A lone arginine sits among the glutamates and aspartates of a helix in the target, a VRR-NUC domain-containing protein from Sphingomonadales. This acidic helix and a neighbouring patch of tryptophans and aliphatic side chains make up most of the site, and the binder is an antibody Fv. All structures and binding outcomes here are computational estimates, and none has been measured.

Target sequence: MAAPWFMQEARKRTAGKRRSGSGKRADGMAERPVQRGAIRLLAMHGVEAVHVPNGTHLAGDKLARIKQMAALRKDGLRPGFPDLILFNRKVQLQVGFLEVKREIGNDLSEDQEDWRDDLIAWGFPWAMIRLPEEAVAAIREWGWIR

Starting design: VH: EVQLVQSGAEVKKPGASVKVSCKASGYTFTKNIMYWVRQAPGQGLEWIGEISPKLGITNFNEKFKSRATLTVDTSTSTAYLELSSLRSEDTAVYYCARSRRHHYWGQGTLVTVSS VL: DIQMTQSPSSLSASVGDRVTITCKASQNIFGEIAWFQQKPGKAPKGLIRSASTLLSGVPSRFSGSGSGTDFTLTISSLQPEDFATYYCQQRGKLPRTFGQGTKVEIK

A model of the two together, with the target as the first chain:
Amino acid sequence: MAAPWFMQEARKRTAGKRRSGSGKRADGMAERPVQRGAIRLLAMHGVEAVHVPNGTHLAGDKLARIKQMAALRKDGLRPGFPDLILFNRKVQLQVGFLEVKREIGNDLSEDQEDWRDDLIAWGFPWAMIRLPEEAVAAIREWGWIR
Amino acid sequence: EVQLVQSGAEVKKPGASVKVSCKASGYTFTKNIMYWVRQAPGQGLEWIGEISPKLGITNFNEKFKSRATLTVDTSTSTAYLELSSLRSEDTAVYYCARSRRHHYWGQGTLVTVSS
Amino acid sequence: DIQMTQSPSSLSASVGDRVTITCKASQNIFGEIAWFQQKPGKAPKGLIRSASTLLSGVPSRFSGSGSGTDFTLTISSLQPEDFATYYCQQRGKLPRTFGQGTKVEIK
């Protein structure tokens, strides 16, 4: 999966940016390194993590973007879906969900909370992580590993 | 404006059943989980269970699982809690609540269980 | 089941005081804690969702913080209308469980 070139470069640029003299500070680990690190650590424990690309690029003016979003919703888009679907390769039918956030940043959006609440009510484990190692802590809490 | 309007107070004998209703308005009923919570006199809040109205999926506090039934009528946007084999310790105010986003609560339904 | 332990069970405070209520979960709840205010004879009212997000209409003197298992509700300058009982609830795992409550009384 490939995000639009501009979005990938913006994320990389933000993640590596040093803040100087402007009143800004380092924001800890950016979301992309958190996500990539989590995927690598989970793989070491026999867990397949699949990225669900949530950043849909919409072209055109405001009206065109509204129409495109309406069409995507008709296609089944529901905003706020977790960033990663986890499959435990060692146990049939063990599926979980991870929301990935940068180390220092915002809490869940309302749409993300709606998905969390629904997934938990439906019987799926769910967690939010801000550092790669928290993915391993999550699957341990879920009982997928010791 | 979101509103949750519950049925009126009930007095029951031990061993009976009670069914409390909760009529919702002002939001999309089928997209929002409904909690049921009770509060015995002078006590704290106790989560009974929840229902996902669209799919009918329910989850219960184990304490109530054998005696509680949660249902919905999506055509009237109404949720129901039925509690059977009532005991005196089931005397409480029973609340329905929409926990998503703004956390709206019904006004409460007093159920008194006495011989 | 996840136990939610609030501290203190009650406290006495004066108008203008800073009040801090803590809630400890027996397991990681991934920041899924809500805080509620309840006045006698009334239904609970939501204050905070997802540990730190204020609900609409809630005064800014209320704030929430914490992660993992340790969470805090803070009232920066207590007002007369804030004398009530406060509850935390975790919603990160089933069953959804409440703390036992913290009564805030006039000193």
């Amino acid at each position: 999966m490939a995000a639009p070139w501009f979005m990938q470069e913006a994320r990389k640029r933000t993640a590596g940016k040093r803040r100087s003299g402007s009143g800004k500070r380092a924001d800890g680990m950016a979301e992309r390194p958190v996500q990539r690190g989590a995927i690598r650590l989970l793989a070491m424990h026999g867990v397949e993590a699949v990225h669900v690309p949530n950043g849909t690029h919409l072209a055109g003016d405001k009206l065109a973007r509204i129409k495109q979003m309406a069409a995507l919703r008709k296609d089944g888009l529901r905003p706020g879906f977790p960033d990663l679907i986890l499959f435990n390769r060692k146990v049939q039918l063990q599926v979980g969900f991870l929301e990935v956030k940068r180390e220092i940043g915002n809490d869940l959006s309302e749409d993300q909370e709606d998905w969390r609440d629904d997934l938990i009510a439906w019987g799926f484990p769910w967690a939010m992580i801000r550092l790669p190692e928290e993915a391993v802590a999550a699957i341990r809490e879920w009982g997928w590993i010791r | 404006e979101v509103q949750l309007v519950q049925s009126g107070a009930e007095v029951k004998k031990p061993g009976a059943s009670v069914k409390v209703s909760c009529k919702a308005s002002g939001y999309t009923f089928t997209k929002n989980i409904m909690y049921w919570v009770r509060q015995a006199p002078g006590q704290g809040l106790e989560w009974i269970g929840e229902i996902s109205p669209k799919l009918g999926i329910t989850n219960f506090n184990e304490k109530f699982k054998s005696r509680a039934t949660l249902t919905v009528d999506t055509s009237t946007s109404t949720a129901y809690l039925e509690l059977s084999s009532l005991r005196s310790e089931d005397t409480a105010v029973y609340y329905c609540a929409r926990s998503r986003r703004h956390h709206y609560w019904g006004q409460g339904t007093l159920v008194t269980v006495s011989s | 089941d996840i136990q939610m332990t609030q501290s203190p069970s009650s406290l006495s405070a004066s108008v203008g005081d800073r009040v801090t209520i803590t809630c400890k979960a027996s397991q990681n709840i991934f920041g899924e804690i809500a805080w509620f205010q309840q006045k006698p004879g009334k239904a609970p009212k939501g204050l905070i969702r997802s540990a730190s997000t204020l609900l609409s209409g809630v005064p800014s003197r209320f704030s929430g913080s914490g992660s993992g298992t340790d969470f805090t509700l803070t009232i920066s300058s207590l007002q007369p209308e804030d004398f009530a009982t406060y509850y935390c609830q975790q919603r990160g795992k089933l069953p959804r469980t409440f703390g036992q409550g913290t009564k805030v009384e006039i000193k």

Binder residues carry H: for the heavy chain or L: for the light chain, and target residues have no prefix. Numbering is sequential along each chain and follows no antibody scheme.

At the start, H:R100, H:R101 and L:R49 form salt bridges with the acidic helix, and L:E32 pairs with its arginine, R116. H:I57 rests on W122, L:L94 on I120, and L:F30 on A127 and A138. Each mutant is made from the working design, meaning the best so far.

Mutant H:R100E/L:G92E is predicted to fall far below the starting design. H:R100, in CDR-H3, bridges D114 and D118, while L:G92, in CDR-L3, only grazes I120. With glutamate at both, the binder has no reliable placement. Repulsion from the acidic helix is a plausible cause, though neither replacement is tested alone.

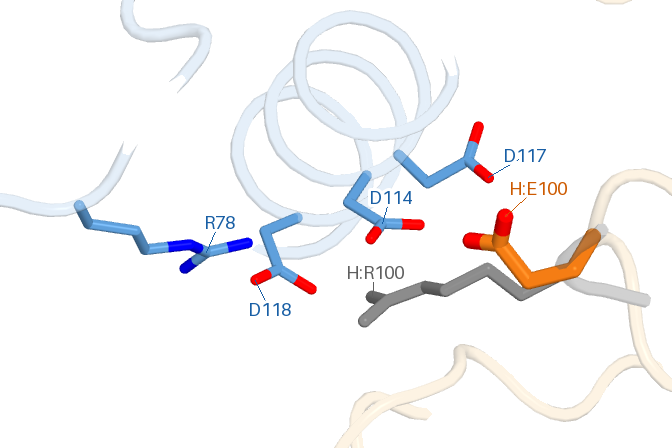
H:R100E beside R78, D114, D117 and D118, with the old side chain gray, the new one orange and target residues blue. Each close-up shows one of several predicted models, with close polar atoms joined by dashes; a bond that most other predictions lack is treated as absent in the text.

Per the model, H:S52E/H:L55Y probably lowers affinity sharply. Both original CDR-H2 residues brush W122, and the serine also skims A121. The mutant settles into no dependable pose. An added charge or a bulky ring may fit this nonpolar edge poorly, but such light contacts do not explain the size of the loss.

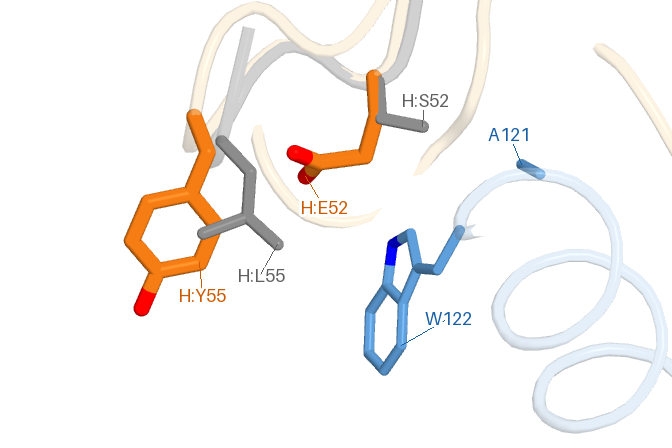
H:S52E/H:L55Y near A121 and W122, with the mutant laid onto the earlier design's pose.

Mutant H:E50R gives a predicted loss of affinity. The CDR-H2 glutamate makes only glancing contact with A121, and with arginine there the binding arrangement becomes uncertain. Positive charge apparently does not help everywhere, even against an acidic site.

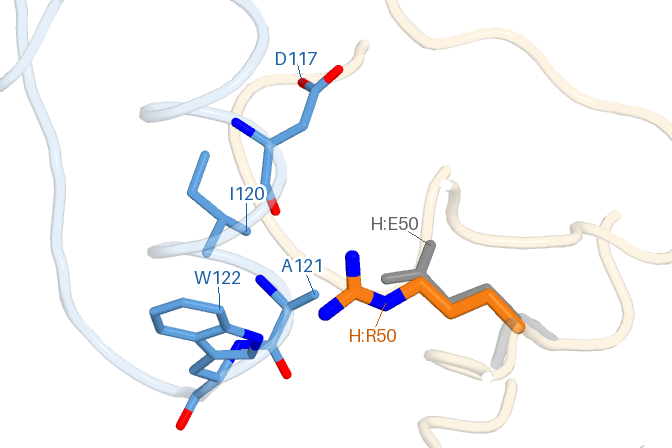
H:E50R near D117, I120, A121 and W122, overlaid on the earlier design's pose.

Swapped into the working design, L:E32Q boosts modelled binding. This CDR-L1 residue trades its salt bridge with R116 for a hydrogen bond, stays against that arginine and now also lies on W126. Elsewhere, L:R96 gains a salt bridge with D117, while H:R101 settles against D114 and L:R49 against E110. A neutral amide may suit the spot because it partners R116 without bringing negative charge to an acidic surface. The replacement is carried forward.

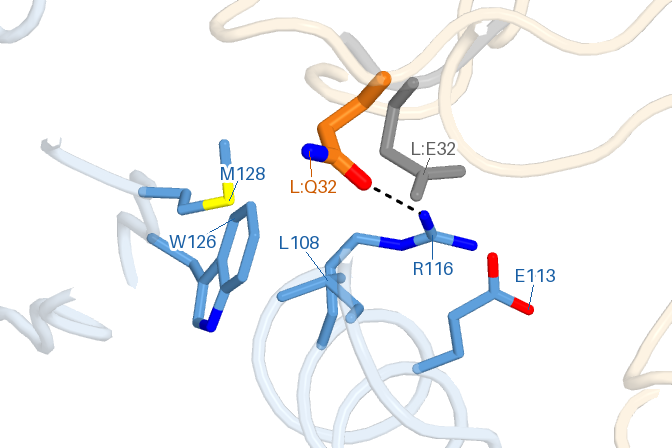
L:E32Q among L108, E113, R116, W126 and M128.

Set against the working design, L:Q32Y/L:R49L is predicted to underperform by a wide margin. It removes both the amide that bonds to R116 and a framework arginine that bridges E113, touches E110 and bonds to the L108 backbone. No trustworthy complex emerges. Leucine cannot supply those polar bonds and tyrosine may crowd R116, so either could be responsible.

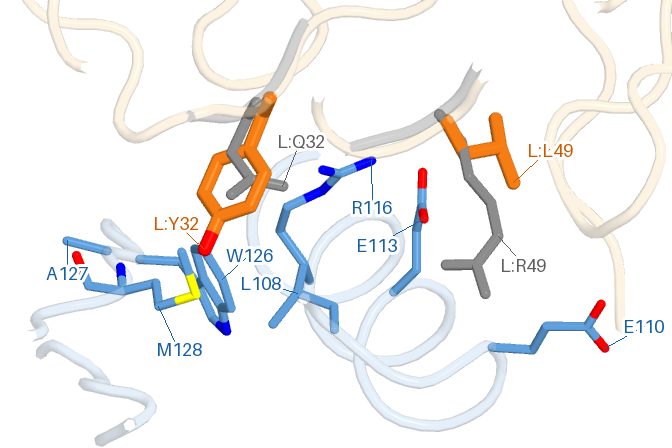
L:Q32Y/L:R49L with L108, E110, E113, R116 and W126.

By computation, H:R100N probably leaves affinity about the same. The arginine's salt bridges with D114 and D118 go, as does its unfavorable closeness to R78. Asparagine instead lies against E113 and hydrogen-bonds to its backbone and to D114, R116 and D117. Nearby, H:N32 gains a bond to D114, but L:R96 comes close to the like-charged R116. Gains and losses seem to cancel, and the working design keeps its arginine.

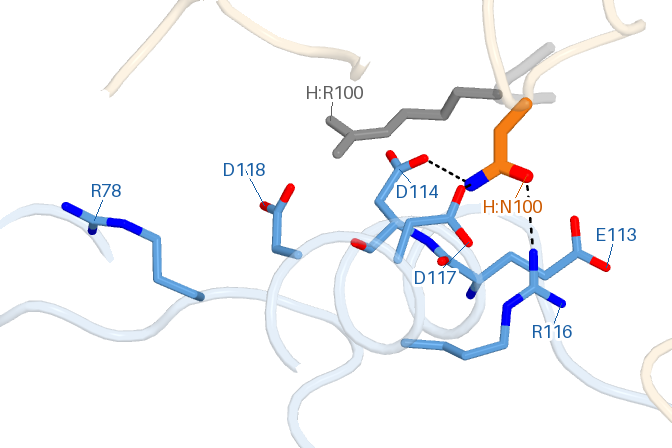
H:R100N with R78, E113, D114, R116, D117 and D118.

Mutant H:N32K/L:G92I gives a predicted gain in affinity. In CDR-H1, an asparagine with no steady contact becomes a lysine that bridges D114. In CDR-L3, isoleucine sits against W126, which glycine scarcely reaches. H:R100 also moves away from R78 and pairs with E110 and D111, while H:R101 gives up D111. Both the new charge pair and the fuller nonpolar contact could help, and their shares cannot be separated. Both replacements join the working design.

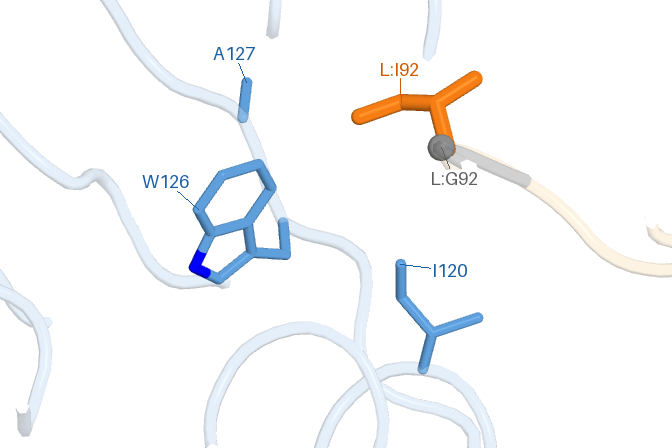
L:G92I beside I120, W126 and A127.

Introduced into the working design, L:Q32I/L:R49Y severely impairs predicted binding. Isoleucine cannot reproduce the glutamine's hydrogen bond to R116, and tyrosine lacks the charge with which L:R49 holds E113. The model cannot place this mutant with confidence, so the loss of those polar links is only a likely explanation.

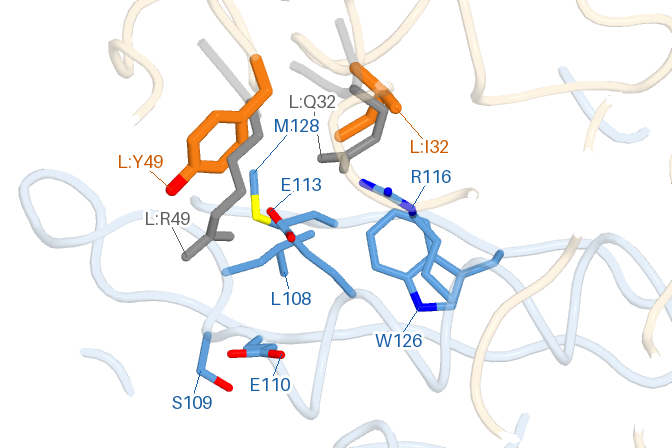
L:Q32I/L:R49Y with L108, E110, E113, R116 and W126.

The pair H:I57L/L:Q32W stands far below the working design in predicted binding. H:I57, in CDR-H2, leans on W122, and L:Q32 fits against R116 and W126. No convincing pose is found once they are replaced. Tryptophan is the more drastic change and the likelier cause, although leucine's different branching could also matter.

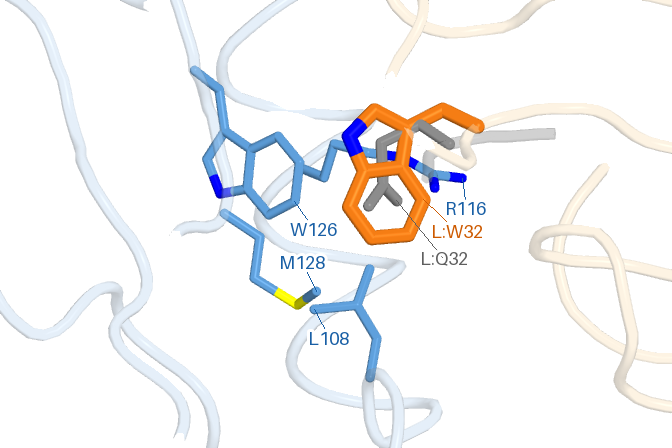
L:Q32W near L108, R116, W126 and M128.

According to the model, L:Q32M probably lowers affinity greatly. Here the position changes alone, and the complex again becomes ill-defined. Methionine is flexible and close to glutamine in size, but it lacks the amide oxygen that can accept a hydrogen bond from R116. This suggests a need for a polar partner to the arginine, which fits both glutamate and glutamine holding a pose while the tyrosine, isoleucine and tryptophan mutants do not.

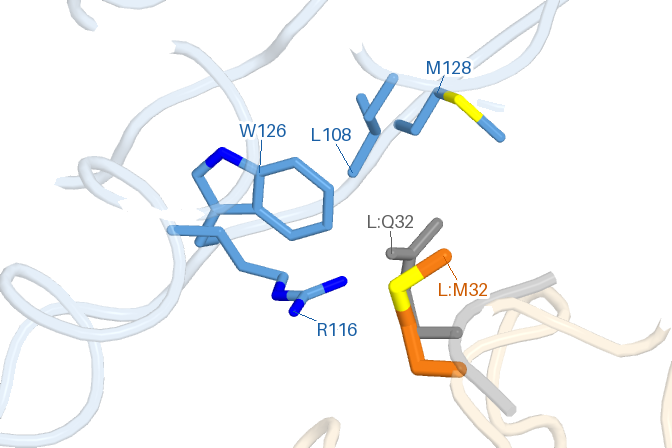
L:Q32M near L108, R116, W126 and M128.

For H:R100N/H:H102D, the prediction is an affinity gain. In CDR-H3, H:N100 gives up the arginine's salt bridges with E110, D111 and D114, lies against E113 and hydrogen-bonds to D114 and D117. H:H102 only skims E113 and R116, and the aspartate replacing it has no lasting contact. Around them, H:K32 gains a salt bridge with E110, H:K54 gains one with D118, and H:L55 meets D118. H:R101 loses its bridge to E110, L:Q32 its packing on R116, and L:R49 its bond to L108.

Since H:R100N alone makes no clear difference in the earlier design, the benefit may come from the aspartate, from the pairing, or from having H:K32 available to cover the acids. Both replacements are kept.

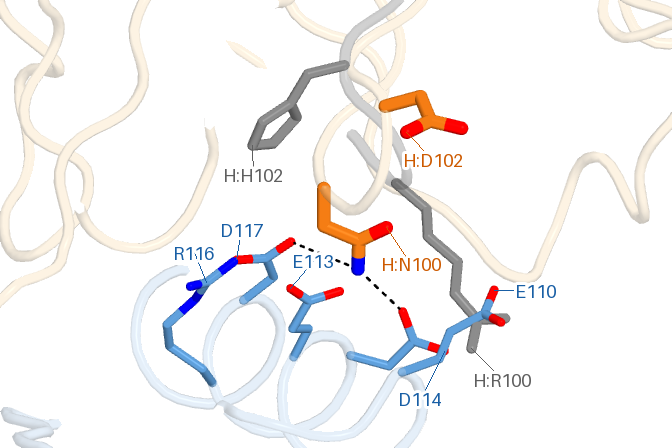
H:R100N/H:H102D with E110, E113, D114, R116 and D117, the old binder laid onto the new pose.

Placed in the working design, H:K54R/L:K93R does not appreciably alter computed binding. H:R54, in CDR-H2, keeps the salt bridge with D118 and stays near R78, now touching it. L:R93, in CDR-L3, keeps the bond to the E141 backbone. H:N100 loses its bond to D114 and L:Q27 its packing on E141, at no evident cost. The arginines seem to do what the lysines already do, and they are not adopted.

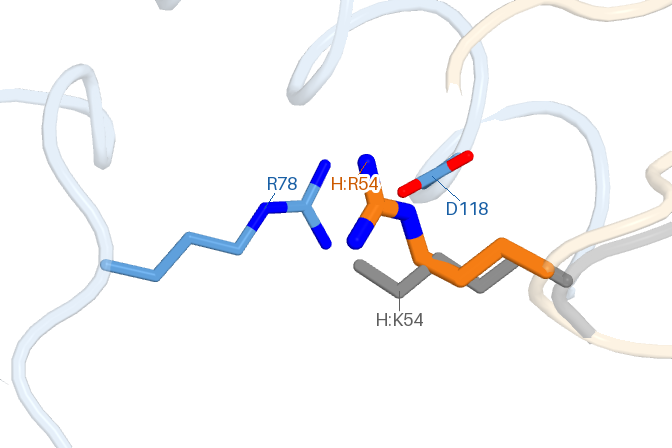
H:K54R with R78 and D118.

Compared with the working design, H:K32N/H:R101N is expected to bind less well. H:K32 bridges E110 and D114, whereas asparagine only hydrogen-bonds to D114. H:R101 bridges E113 and bonds to the L108 backbone, whereas its replacement merely keeps the contact with E110. H:N100 also loosens its hold, and new contacts such as a salt bridge from H:K31 to D114 do not make up the difference. Losing positive charge over the acidic helix is the probable cause.

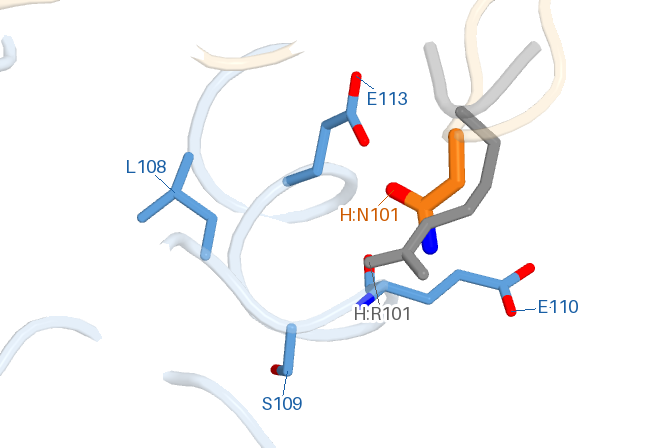
H:R101N beside L108, S109, E110 and E113.

The model suggests that H:K54R/H:G56L leaves affinity essentially unchanged. Arginine repeats the lysine's salt bridge with D118 and its proximity to R78. Neither H:G56 nor the leucine replacing it touches the target steadily, so the added bulk appears to go unused. The working design stands.

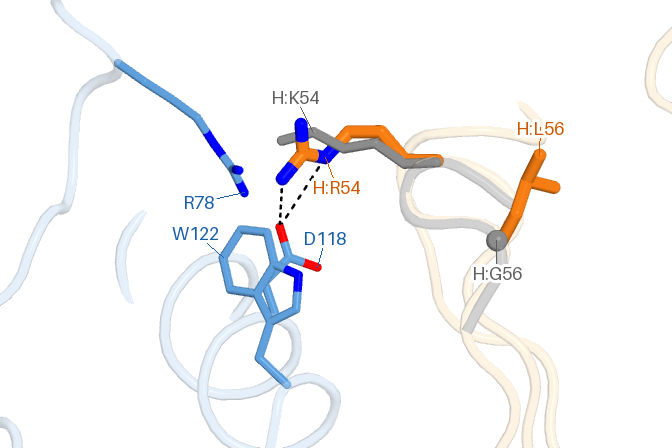
H:K54R/H:G56L with R78, D118 and W122.

Mutant H:T58A/L:K93R comes out near parity in predicted affinity. The CDR-H2 position has no stable contact as threonine or alanine, and L:R93 preserves the lysine's bond to the E141 backbone. The bond from H:N100 to D114 again drops out without a clear penalty. Neither replacement is retained.

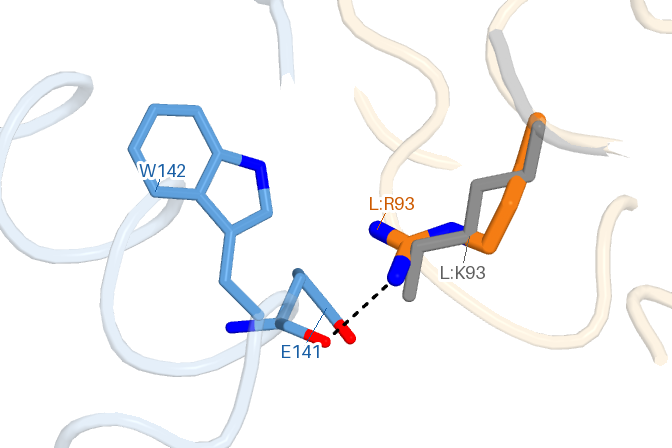
L:K93R beside E141 and W142.

Swapped in alone, H:K54R does not noticeably change modelled binding. Either side chain bridges D118 while sitting close to R78, which suggests that the two cations are interchangeable here. The lysine stays.

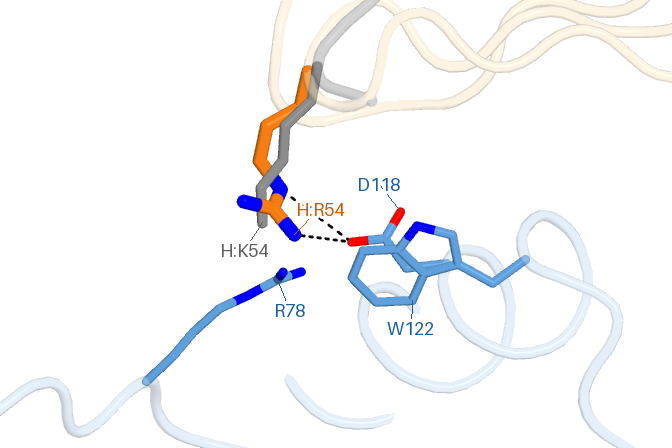
H:K54R with R78, D118 and W122.

The best design overall carries H:N32K/H:R100N/H:H102D and L:E32Q/L:G92I. It is predicted to bind far better than the start, with a confidently modelled interface.

Final design: VH: EVQLVQSGAEVKKPGASVKVSCKASGYTFTKKIMYWVRQAPGQGLEWIGEISPKLGITNFNEKFKSRATLTVDTSTSTAYLELSSLRSEDTAVYYCARSNRDHYWGQGTLVTVSS VL: DIQMTQSPSSLSASVGDRVTITCKASQNIFGQIAWFQQKPGKAPKGLIRSASTLLSGVPSRFSGSGSGTDFTLTISSLQPEDFATYYCQQRIKLPRTFGQGTKVEIK

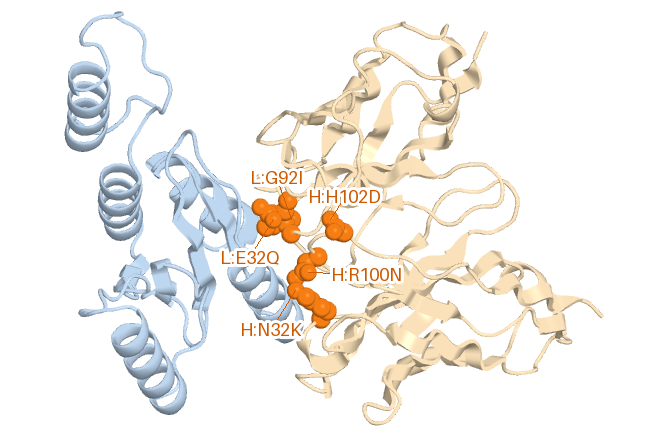
The whole final complex, with the target pale blue, the binder pale orange and side chains that differ from the start as orange spheres.

The predictions favor a binder that lines the acidic helix with well-placed cations: H:K32 at E110 and D114, H:R101 and L:R49 at E113, and H:K54, or an arginine in its place, at D118. Among them, a neutral H:N100 can hydrogen-bond to D114 and D117, and it is favored in company with H:D102. The clearest single preference is for L:Q32, a polar, uncharged partner for R116 that also lies on W126. Nonpolar side chains cover the adjoining surface, with L:I92 on W126, L:L94 on I120, H:L55 and H:I57 on W122, and L:F30 on A127, A137 and A138.

The predictions disfavor a hydrophobic or aromatic replacement for L:Q32 and an arginine in place of H:E50. On the evidence of paired replacements only, they also advise against removing the charge of L:R49, neutralizing H:K32 and H:R101 together, and introducing H:R100E/L:G92E or H:S52E/H:L55Y. Exchanging lysine for arginine, or altering the noncontacting H:G56 and H:T58, brings no predicted gain in the mutants tried.